Biochemist: A leucine in one of the target's loops sits under a binder helix, with arginines close by. The target is an FHA domain-containing protein from Gemmataceae, possibly just one domain of it, and the design is an 85-residue minibinder.

Target: MRARLVSADGGPAIDLTKDMTLFGRDEDCDVRLEHKSVSKLHCVIVKTDGLLLLRDLGSTNGTRVNGQRVRRAALLPNDALAVANLKFVVKFGAELEKEDAEAGAKAKNDALAAQLRRNALPDVYPEPKTPKG

Starting binder: DPADDDEEDRIVIRELIRALRRLDDLLRALREGRRPIDPKTADFLEDMHRVVEEAAENYPDERIRDLAEIFLLFMEQIRRFIRQQ

Here is the predicted structure of the unmutated complex.
Amino acid sequence: MRARLVSADGGPAIDLTKDMTLFGRDEDCDVRLEHKSVSKLHCVIVKTDGLLLLRDLGSTNGTRVNGQRVRRAALLPNDALAVANLKFVVKFGAELEKEDAEAGAKAKNDALAAQLRRNALPDVYPEPKTPKG
Amino acid sequence: DPADDDEEDRIVIRELIRALRRLDDLLRALREGRRPIDPKTADFLEDMHRVVEEAAENYPDERIRDLAEIFLLFMEQIRRFIRQQ
Repeated sequence: MRARLVSADGGPAIDLTKDMTLFGRDEDCDVRLEHKSVSKLHCVIVKTDGLLLLRDLGSTNGTRVNGQRVRRAALLPNDALAVANLKFVVKFGAELEKEDAEAGAKAKNDALAAQLRRNALPDVYPEPKTPKG
Repeated sequence: DPADDDEEDRIVIRELIRALRRLDDLLRALREGRRPIDPKTADFLEDMHRVVEEAAENYPDERIRDLAEIFLLFMEQIRRFIRQQ
């Protein structure tokens, strides 16, 4: 199963080529993240049975999935993963290949559809935003 | 360095990580046909299983228990692969 972490801040992608990938500042880590906010042994991602399992190793600044600090999680395609303050989007398996192809075609089609709608009278009113102020 | 970890717990954590890497390497070698499935491999897996369970029982550190759980997941994956050959 192919798996990749795509940096959310424009950094390089991280390919998860092993079944177990250790993240941290320590030189023994498979993915060495040399930032002060990252613990020496921060977290590990395990590929098993077509799943990605995340385990935080008692990191100081935490490991977060979709904004929630976790010790243990199963990662899904397109989950937001944060290793301390370093942010990634999770991509794996056939969903990775399918989403790359669909995202390119869909973005082009969505841009065209939005342009066409802007030039026509509105047929449907948008639903009101939530009333929280 | 706040030295927030017990020195002995840090040593155990590093040893568990090294063991996990050896299991990862073993699984890859088995899948690629570079290593035979033989009694020595089975003995190694049983010995590692015993050591990891003992570490989890003797060290109440949550990180050690989490690593031991991952180790056992890898062990089951290797055993399943071997059974399917």

How do they meet?

Structural biologist: Binder helix 1 lies along the target's Asp19, Met20 and an acidic loop. Helix 3 crosses that leucine, Leu57, and the strands carrying Val46 and Arg55. All structures here are computed, and each change in binding reflects how a prediction model scores the interface, with nothing measured.

Biochemist: The first candidate swaps R14A, L20E and L67K. Binder Arg14 pairs with target Asp26 and Asp28, while Leu20 and Leu67 rest on target Met20 and Leu57.

Structural biologist: It is far less likely to bind, by the model, which cannot place it with confidence. Losing salt bridges while putting charges on hydrophobic partners is probably too much, though no single swap can be blamed.

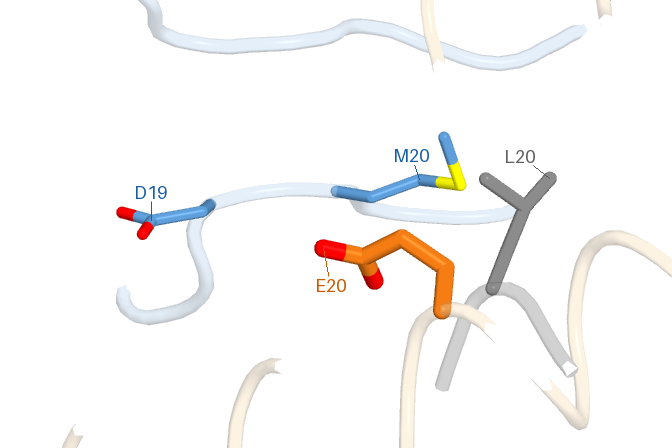
L20E beside target Asp19 and Met20, with the old side chain gray, the new one orange and target residues blue. These views use one predicted model apiece and draw its polar contacts as dashes; the description keeps to bonds found in a majority of the models.

Biochemist: What about L27Y, E62D, L67I and R80Y? Binder Leu27 grazes target Asp19, Leu67 touches Leu57, and Glu62 and Arg80 pair with target Arg71 and Asp49.

Structural biologist: Predicted binding is reduced. The binder shifts, bringing its Ile13 onto target Leu41. Tyr27 and Ile67 keep the old contacts, but Asp62 only brushes Arg71 and Tyr80 has no stable partner. The lost salt bridges may explain it.

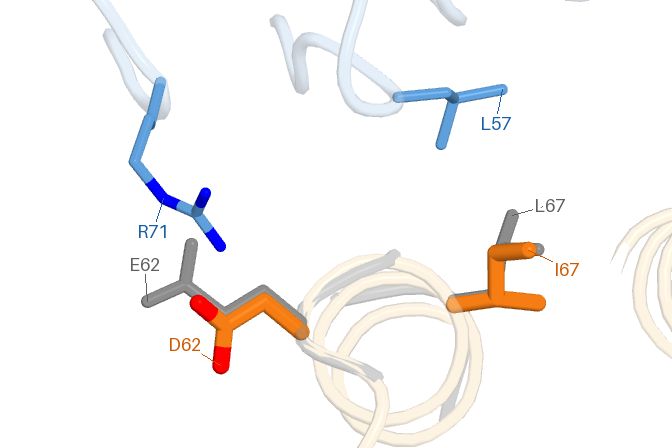
L67I and E62D near target Leu57 and Arg71, with the old binder laid onto the new pose.

Biochemist: D66A removes a binder aspartate that forms a salt bridge with target Arg71.

Structural biologist: That is expected to enhance affinity, so it becomes the incumbent, the design that further swaps build on. The pose adjusts: Ala66 nestles against target Arg55 and Leu57, binder Glu62 gains a salt bridge to Arg55, and Ile70 reaches target Val44. A small nonpolar group seems to suit this spot better than a carboxylate, which is costly to shield from water.

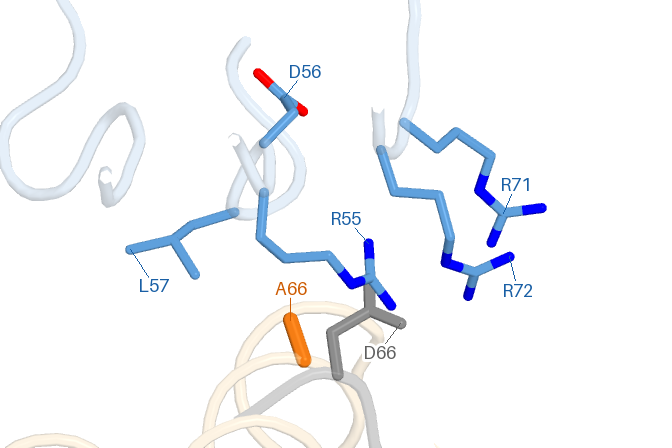
D66A among target Arg55, Asp56, Leu57, Arg71 and Arg72.

Biochemist: Binder Leu67 leans on target Leu57. What does L67F do?

Structural biologist: Predicted binding is essentially unchanged, and the incumbent stays. The ring touches target Leu22 as well as Leu57, so an added contact need not bring a gain.

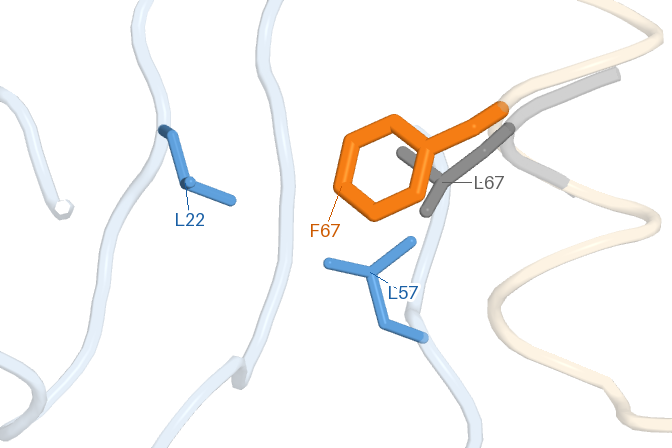
L67F with target Leu22 and Leu57.

Biochemist: And I70T? Binder Ile70 sits against target Val44, Val46 and Arg55.

Structural biologist: This candidate is inferior by the score. Thr70 only skims target Met20 and the valines, and binder Glu62 loses Arg55. A smaller, polar side chain probably covers this hydrophobic patch poorly.

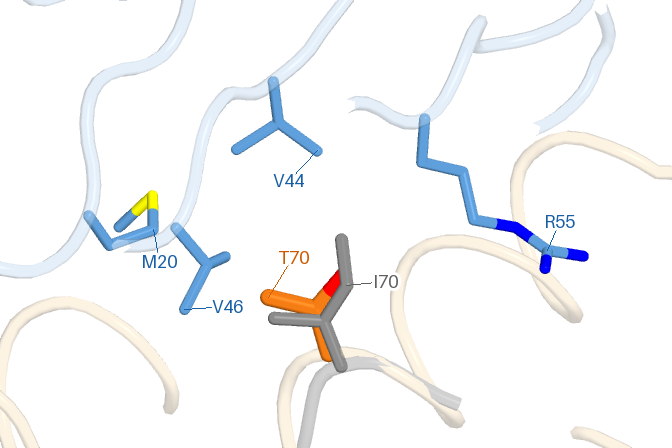
I70T facing target Met20, Val44, Val46 and Arg55.

Biochemist: Take R63M, A66T and L73F together. Binder Arg63 touches target Leu57, Ala66 touches Arg55 and Leu57, and Leu73 touches Thr48.

Structural biologist: The set is expected to hurt. Met63 adds target Leu41 and Phe73 moves onto Val46 and Leu53, but Thr66 keeps only Leu57. Binder Glu62 and Glu69 both lose their bridges to Arg55, perhaps because threonine's branch disturbs it, though that swap is not isolated.

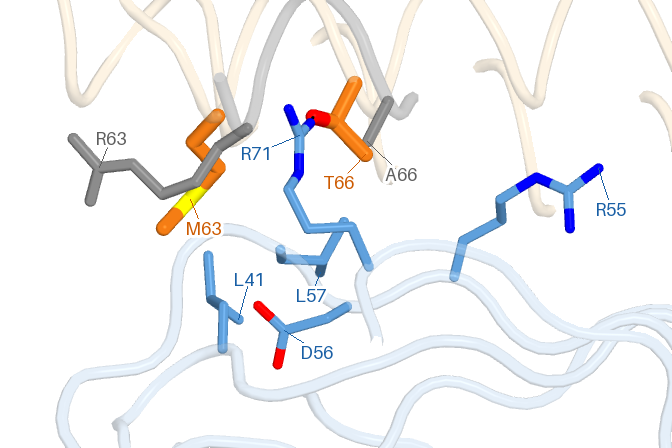
A66T and R63M near target Leu41, Arg55, Leu57 and Arg71.

Biochemist: In the incumbent, binder Arg14 only brushes target Asp28. How does R14F fare?

Structural biologist: It is less likely to bind, by the model. Phe14 also just brushes Asp28, but the binder shifts and its Glu62 loses target Arg71. Arginine may offer longer-range attraction to the acidic loop; the local contacts don't explain the result.

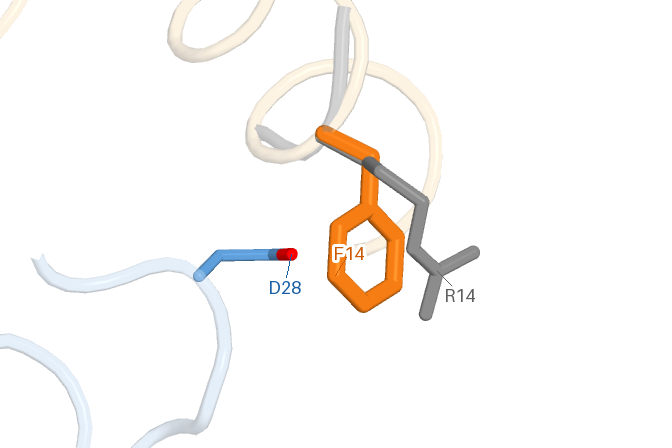
R14F near target Asp28, with the old binder laid onto the new pose.

Biochemist: Next come L27R, E62L and F74V. Binder Leu27 grazes target Asp19, Glu62 bridges Arg55 and Arg71 and touches Gly58, and Phe74 covers Asp19, Met20 and Val46.

Structural biologist: Predicted binding is reduced. Arg27 gains a salt bridge to Asp19, but Leu62 hardly reaches Arg71 and Val74 makes no lasting contact. Those losses plausibly outweigh the gain.

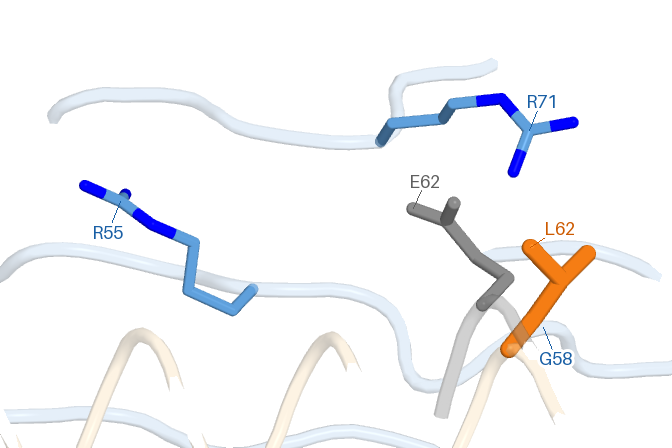
E62L beside target Arg55, Gly58 and Arg71.

Biochemist: E62D alone keeps the binder's charge facing target Arg55 and Arg71.

Structural biologist: It is expected to reduce affinity. Asp62 holds no steady contact, and binder Ala66 comes off Arg55. Being one carbon shorter, aspartate apparently cannot reach the arginines.

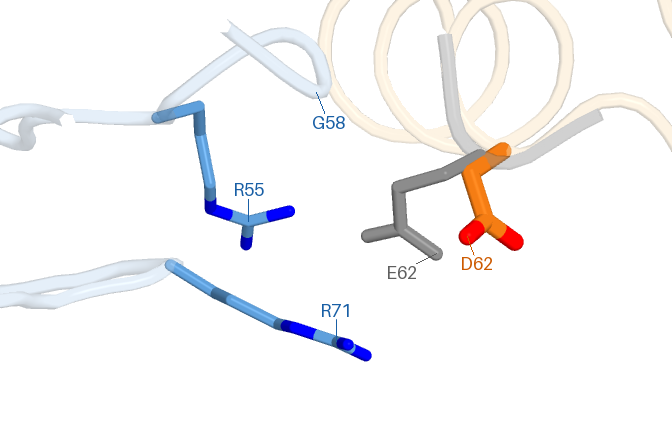
E62D with target Arg55, Gly58 and Arg71.

Biochemist: Consider E62I, R63Y, A66Q and L67F. Binder Glu62 pairs with those arginines, and the other three residues all touch target Leu57.

Structural biologist: That is expected to hurt badly, and no reliable pose emerges. L67F was neutral alone, so suspicion falls on the others, which remove the salt bridges and may crowd Leu57.

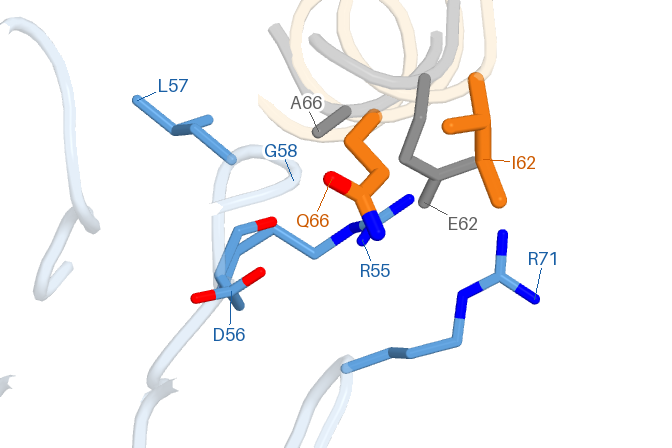
A66Q and E62I near target Arg55, Leu57 and Arg71, with the variant laid onto the earlier design's pose.

Biochemist: What of R63K, R65K and L73F? Binder Arg63 rests on target Leu57, Arg65 skims Arg55, and Leu73 meets Thr48.

Structural biologist: The candidate is inferior by the score. Lys63 touches target Leu41 and Leu57, Lys65 has no stable partner, and Phe73 spreads over Val46, Thr48 and Leu53. The contacts give no clear reason, although both candidates carrying Phe73 fall behind.

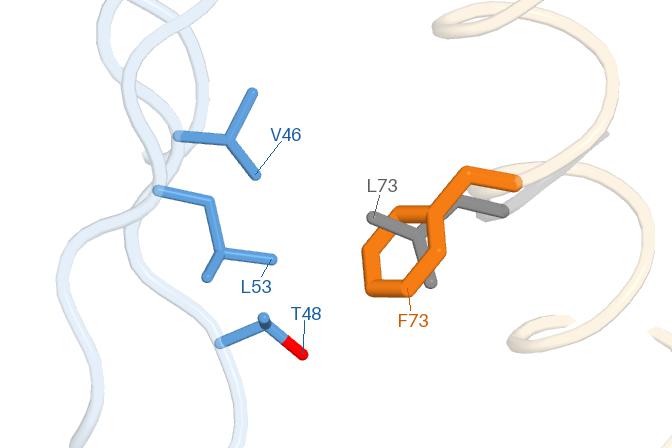
L73F against target Val46, Thr48 and Leu53.

Biochemist: L73R changes only that binder leucine on target Thr48.

Structural biologist: Predicted binding is sharply reduced. Arg73 makes only glancing contact with target Thr48 and Leu53, and binder Glu62 loses Arg55. A positive charge probably sits badly on this largely nonpolar surface near Arg55.

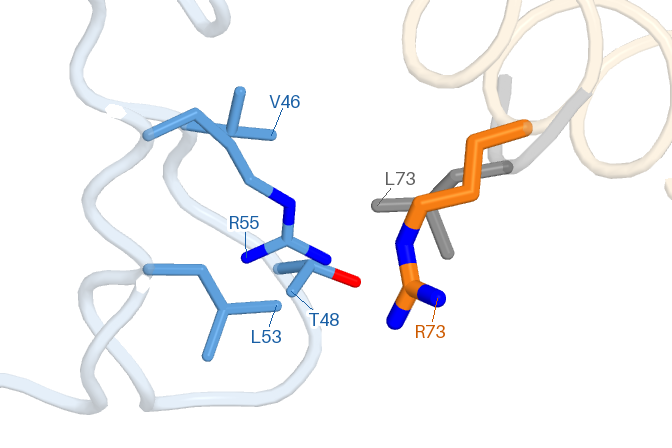
L73R near target Val46, Thr48, Leu53 and Arg55.

Biochemist: E62R reverses the binder charge that pairs with target Arg55 and Arg71.

Structural biologist: The model makes it less likely to bind. Arg62 finds a salt bridge with target Asp56 and touches Gly58, but lies against the like-charged Arg71, while binder Ala66 loses Arg55. Repulsion and the lost pairings likely outweigh the new bridge.

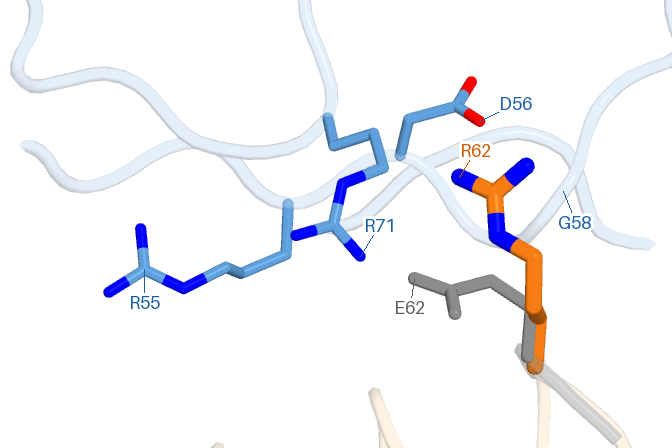
E62R among target Arg55, Asp56, Gly58 and Arg71.

Biochemist: Now A3G, R63T and Q77M. Binder Ala3 has no steady contact, Arg63 lies on target Leu57, and Gln77 touches and hydrogen-bonds to Thr48.

Structural biologist: Predicted binding is improved, and all three enter the incumbent. Thr63 stays on Leu57 and hydrogen-bonds to its backbone. Met77 lies across target Val46 and Thr48, and binder Leu73 also reaches Val46. Gly3 stays out of contact, so the backbone bond and the added hydrophobic cover are the likelier causes, though they cannot be separated.

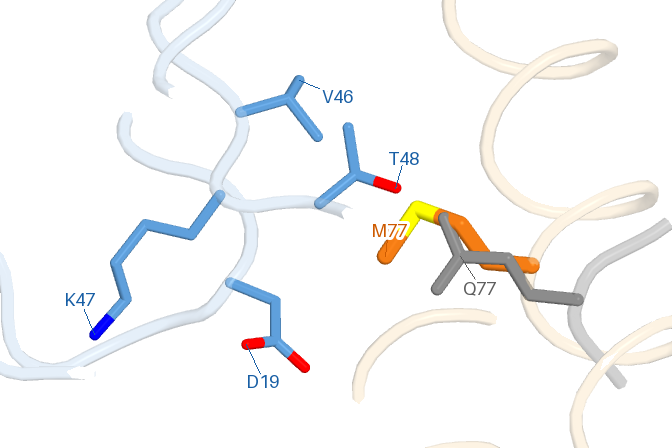
Q77M with target Asp19, Val46, Lys47 and Thr48.

Biochemist: How about R21H, E62Y, L67V and E69D? Binder Arg21 bonds to target Asp30 and the Asp28 backbone. Glu62 now pairs with Arg71 near Asp56 and Gly58, Leu67 touches Leu57, and Glu69 bridges Arg55 and Arg72.

Structural biologist: The score is about level, so none is kept. His21 touches target Met20 and hydrogen-bonds to Asp30, while Val67 and Asp69 keep the old partners. Tyr62 lies along Leu57, Gly58 and Arg71, so packing may make up for its lost charge, at least in this combination.

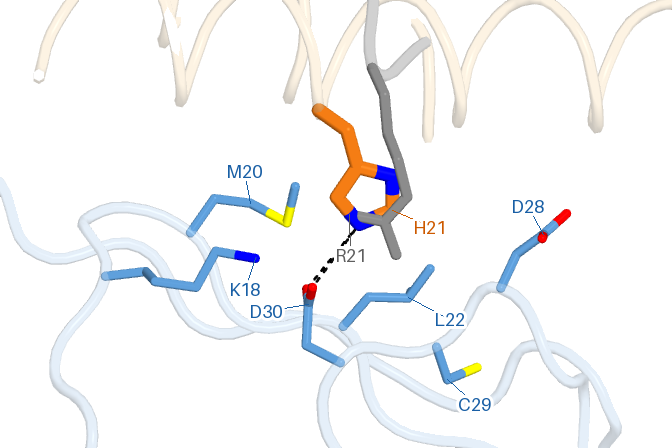
R21H near target Met20, Asp28 and Asp30.

Biochemist: Another candidate has E62W, T63M and A66Y. Binder Glu62 pairs with target Arg71, Thr63 bonds to the Leu57 backbone, and Ala66 meets Arg55 and Leu57.

Structural biologist: It is far inferior by the score, with no trustworthy placement. All three side chains grow, and I suspect tyrosine cannot fit where alanine sits, but the swaps share the blame.

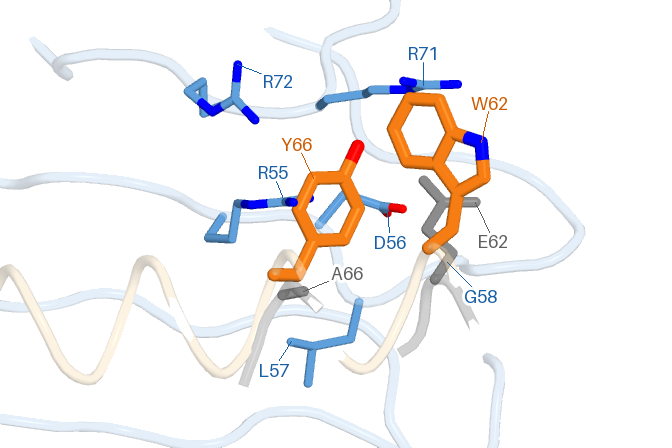
E62W and A66Y near target Arg55, Leu57 and Arg71, with the variant laid onto the earlier design's pose.

Biochemist: Binder Glu69 forms salt bridges with target Arg55 and Arg72. What happens with E69Y?

Structural biologist: It is expected to reduce affinity. Tyr69 merely rests on Arg55, while binder Leu73 loses target Leu53 and Met77 loses Val46. Since aspartate keeps both bridges here, the negative charge seems to be what matters.

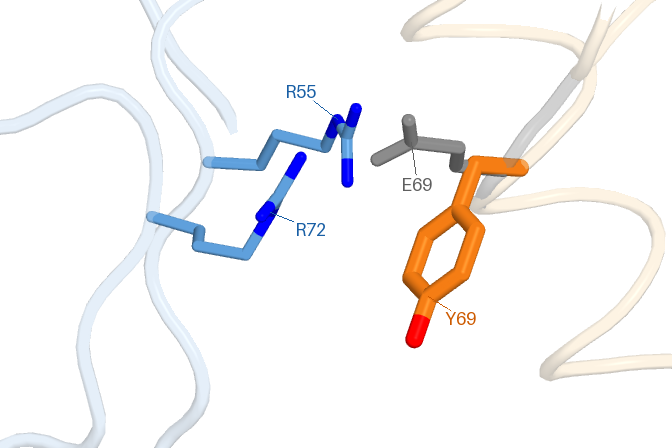
E69Y beside target Arg55 and Arg72.

Biochemist: And T63I, where binder Thr63 touches target Leu57 and bonds to its backbone?

Structural biologist: That is expected to hurt. Ile63 only grazes target Leu41 and Leu57, and binder Glu62 leaves Gly58. Isoleucine is branched like threonine but larger and without a hydroxyl, which suggests that the hydrogen bond, the compact size or both count.

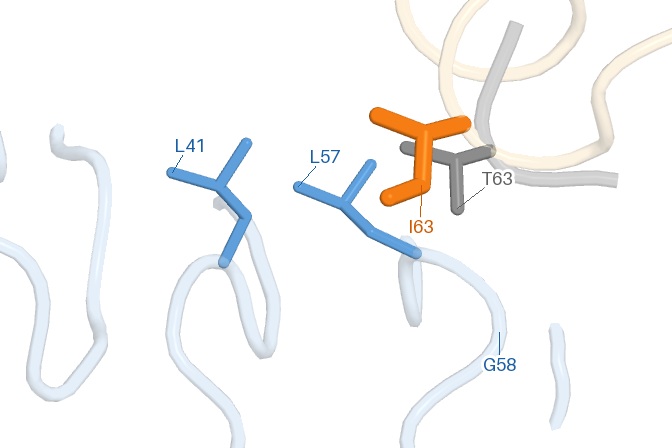
T63I near target Leu41, Leu57 and Gly58.

Biochemist: Then I17V, R21K, P39Q and F74L. Binder Ile17 touches target Leu22 and Leu41, Arg21 holds Asp28 and Asp30, Pro39 has no steady contact, and Phe74 covers Asp19, Met20 and Val46.

Structural biologist: This one is more likely to bind, by the model, and becomes the incumbent. Val17 keeps Leu41, Leu74 keeps Met20, and Gln39 stays out of contact. Lys21 retains arginine's bonds, although it lies near target Lys18. Binder Asp24 gains a salt bridge to Lys18 and a hydrogen bond to the Met20 backbone, and Ile70 gains Val46. Trimmer side chains may let the helices settle closer, but no swap earns the credit alone.

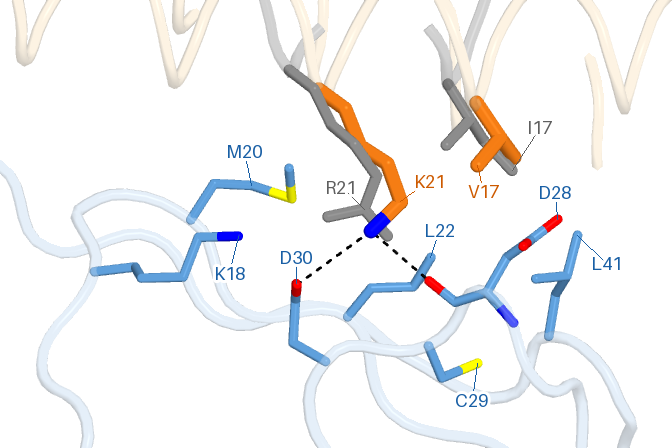
R21K and I17V near target Lys18, Leu22, Asp28, Asp30 and Leu41.

Biochemist: Which design comes out best overall?

Structural biologist: That one, carrying A3G, I17V, R21K, P39Q, R63T, D66A, F74L and Q77M. Its interface is modelled with confidence, and its predicted binding is greatly improved over the start.

Final binder: DPGDDDEEDRIVIRELVRALKRLDDLLRALREGRRPIDQKTADFLEDMHRVVEEAAENYPDETIRALAEIFLLLMEMIRRFIRQQ

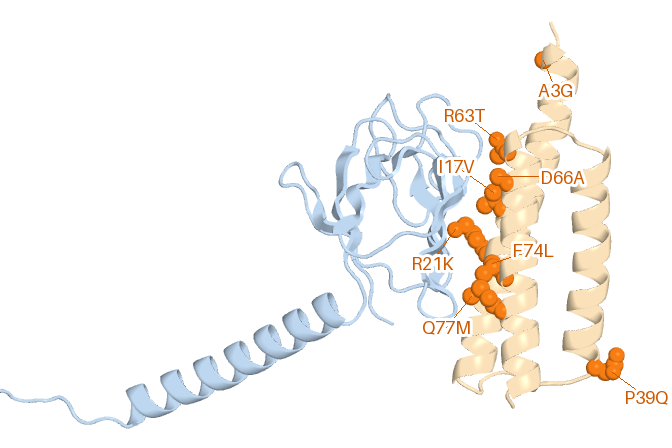
The whole final complex, with the target pale blue, the binder pale orange and side chains that differ from the start as orange spheres.

Biochemist: So what does this target want from a binder?

Structural biologist: The predictions favor a hydrophobic core with matched charges around it. Binder Ile70 covers target Met20, Val44 and Val46, flanked by Leu20, Leu73, Leu74 and Met77. Around target Leu57, they favor a small nonpolar residue at binder position 66, threonine at 63 for the backbone bond, and a hydrophobic residue at 67, where size is flexible.

The target's Arg55, Arg71 and Arg72 are best met by acids at binder positions 62 and 69. Position 62 needs glutamate's reach, although tyrosine is tolerated in one combination. Elsewhere, the best design sets Lys21, Arg31 and Arg80 against target Asp30, Asp19 and Asp49, and Asp24 against Lys18, while keeping Arg14.

The predictions argue against threonine at binder position 70, arginine at 62 or 73, isoleucine at 63, tyrosine at 69 and phenylalanine at 14. Bulk at 66 also looks risky, though it only appears alongside other swaps. Even a salt bridge can be worth giving up there, where a plain methyl group is predicted to serve better.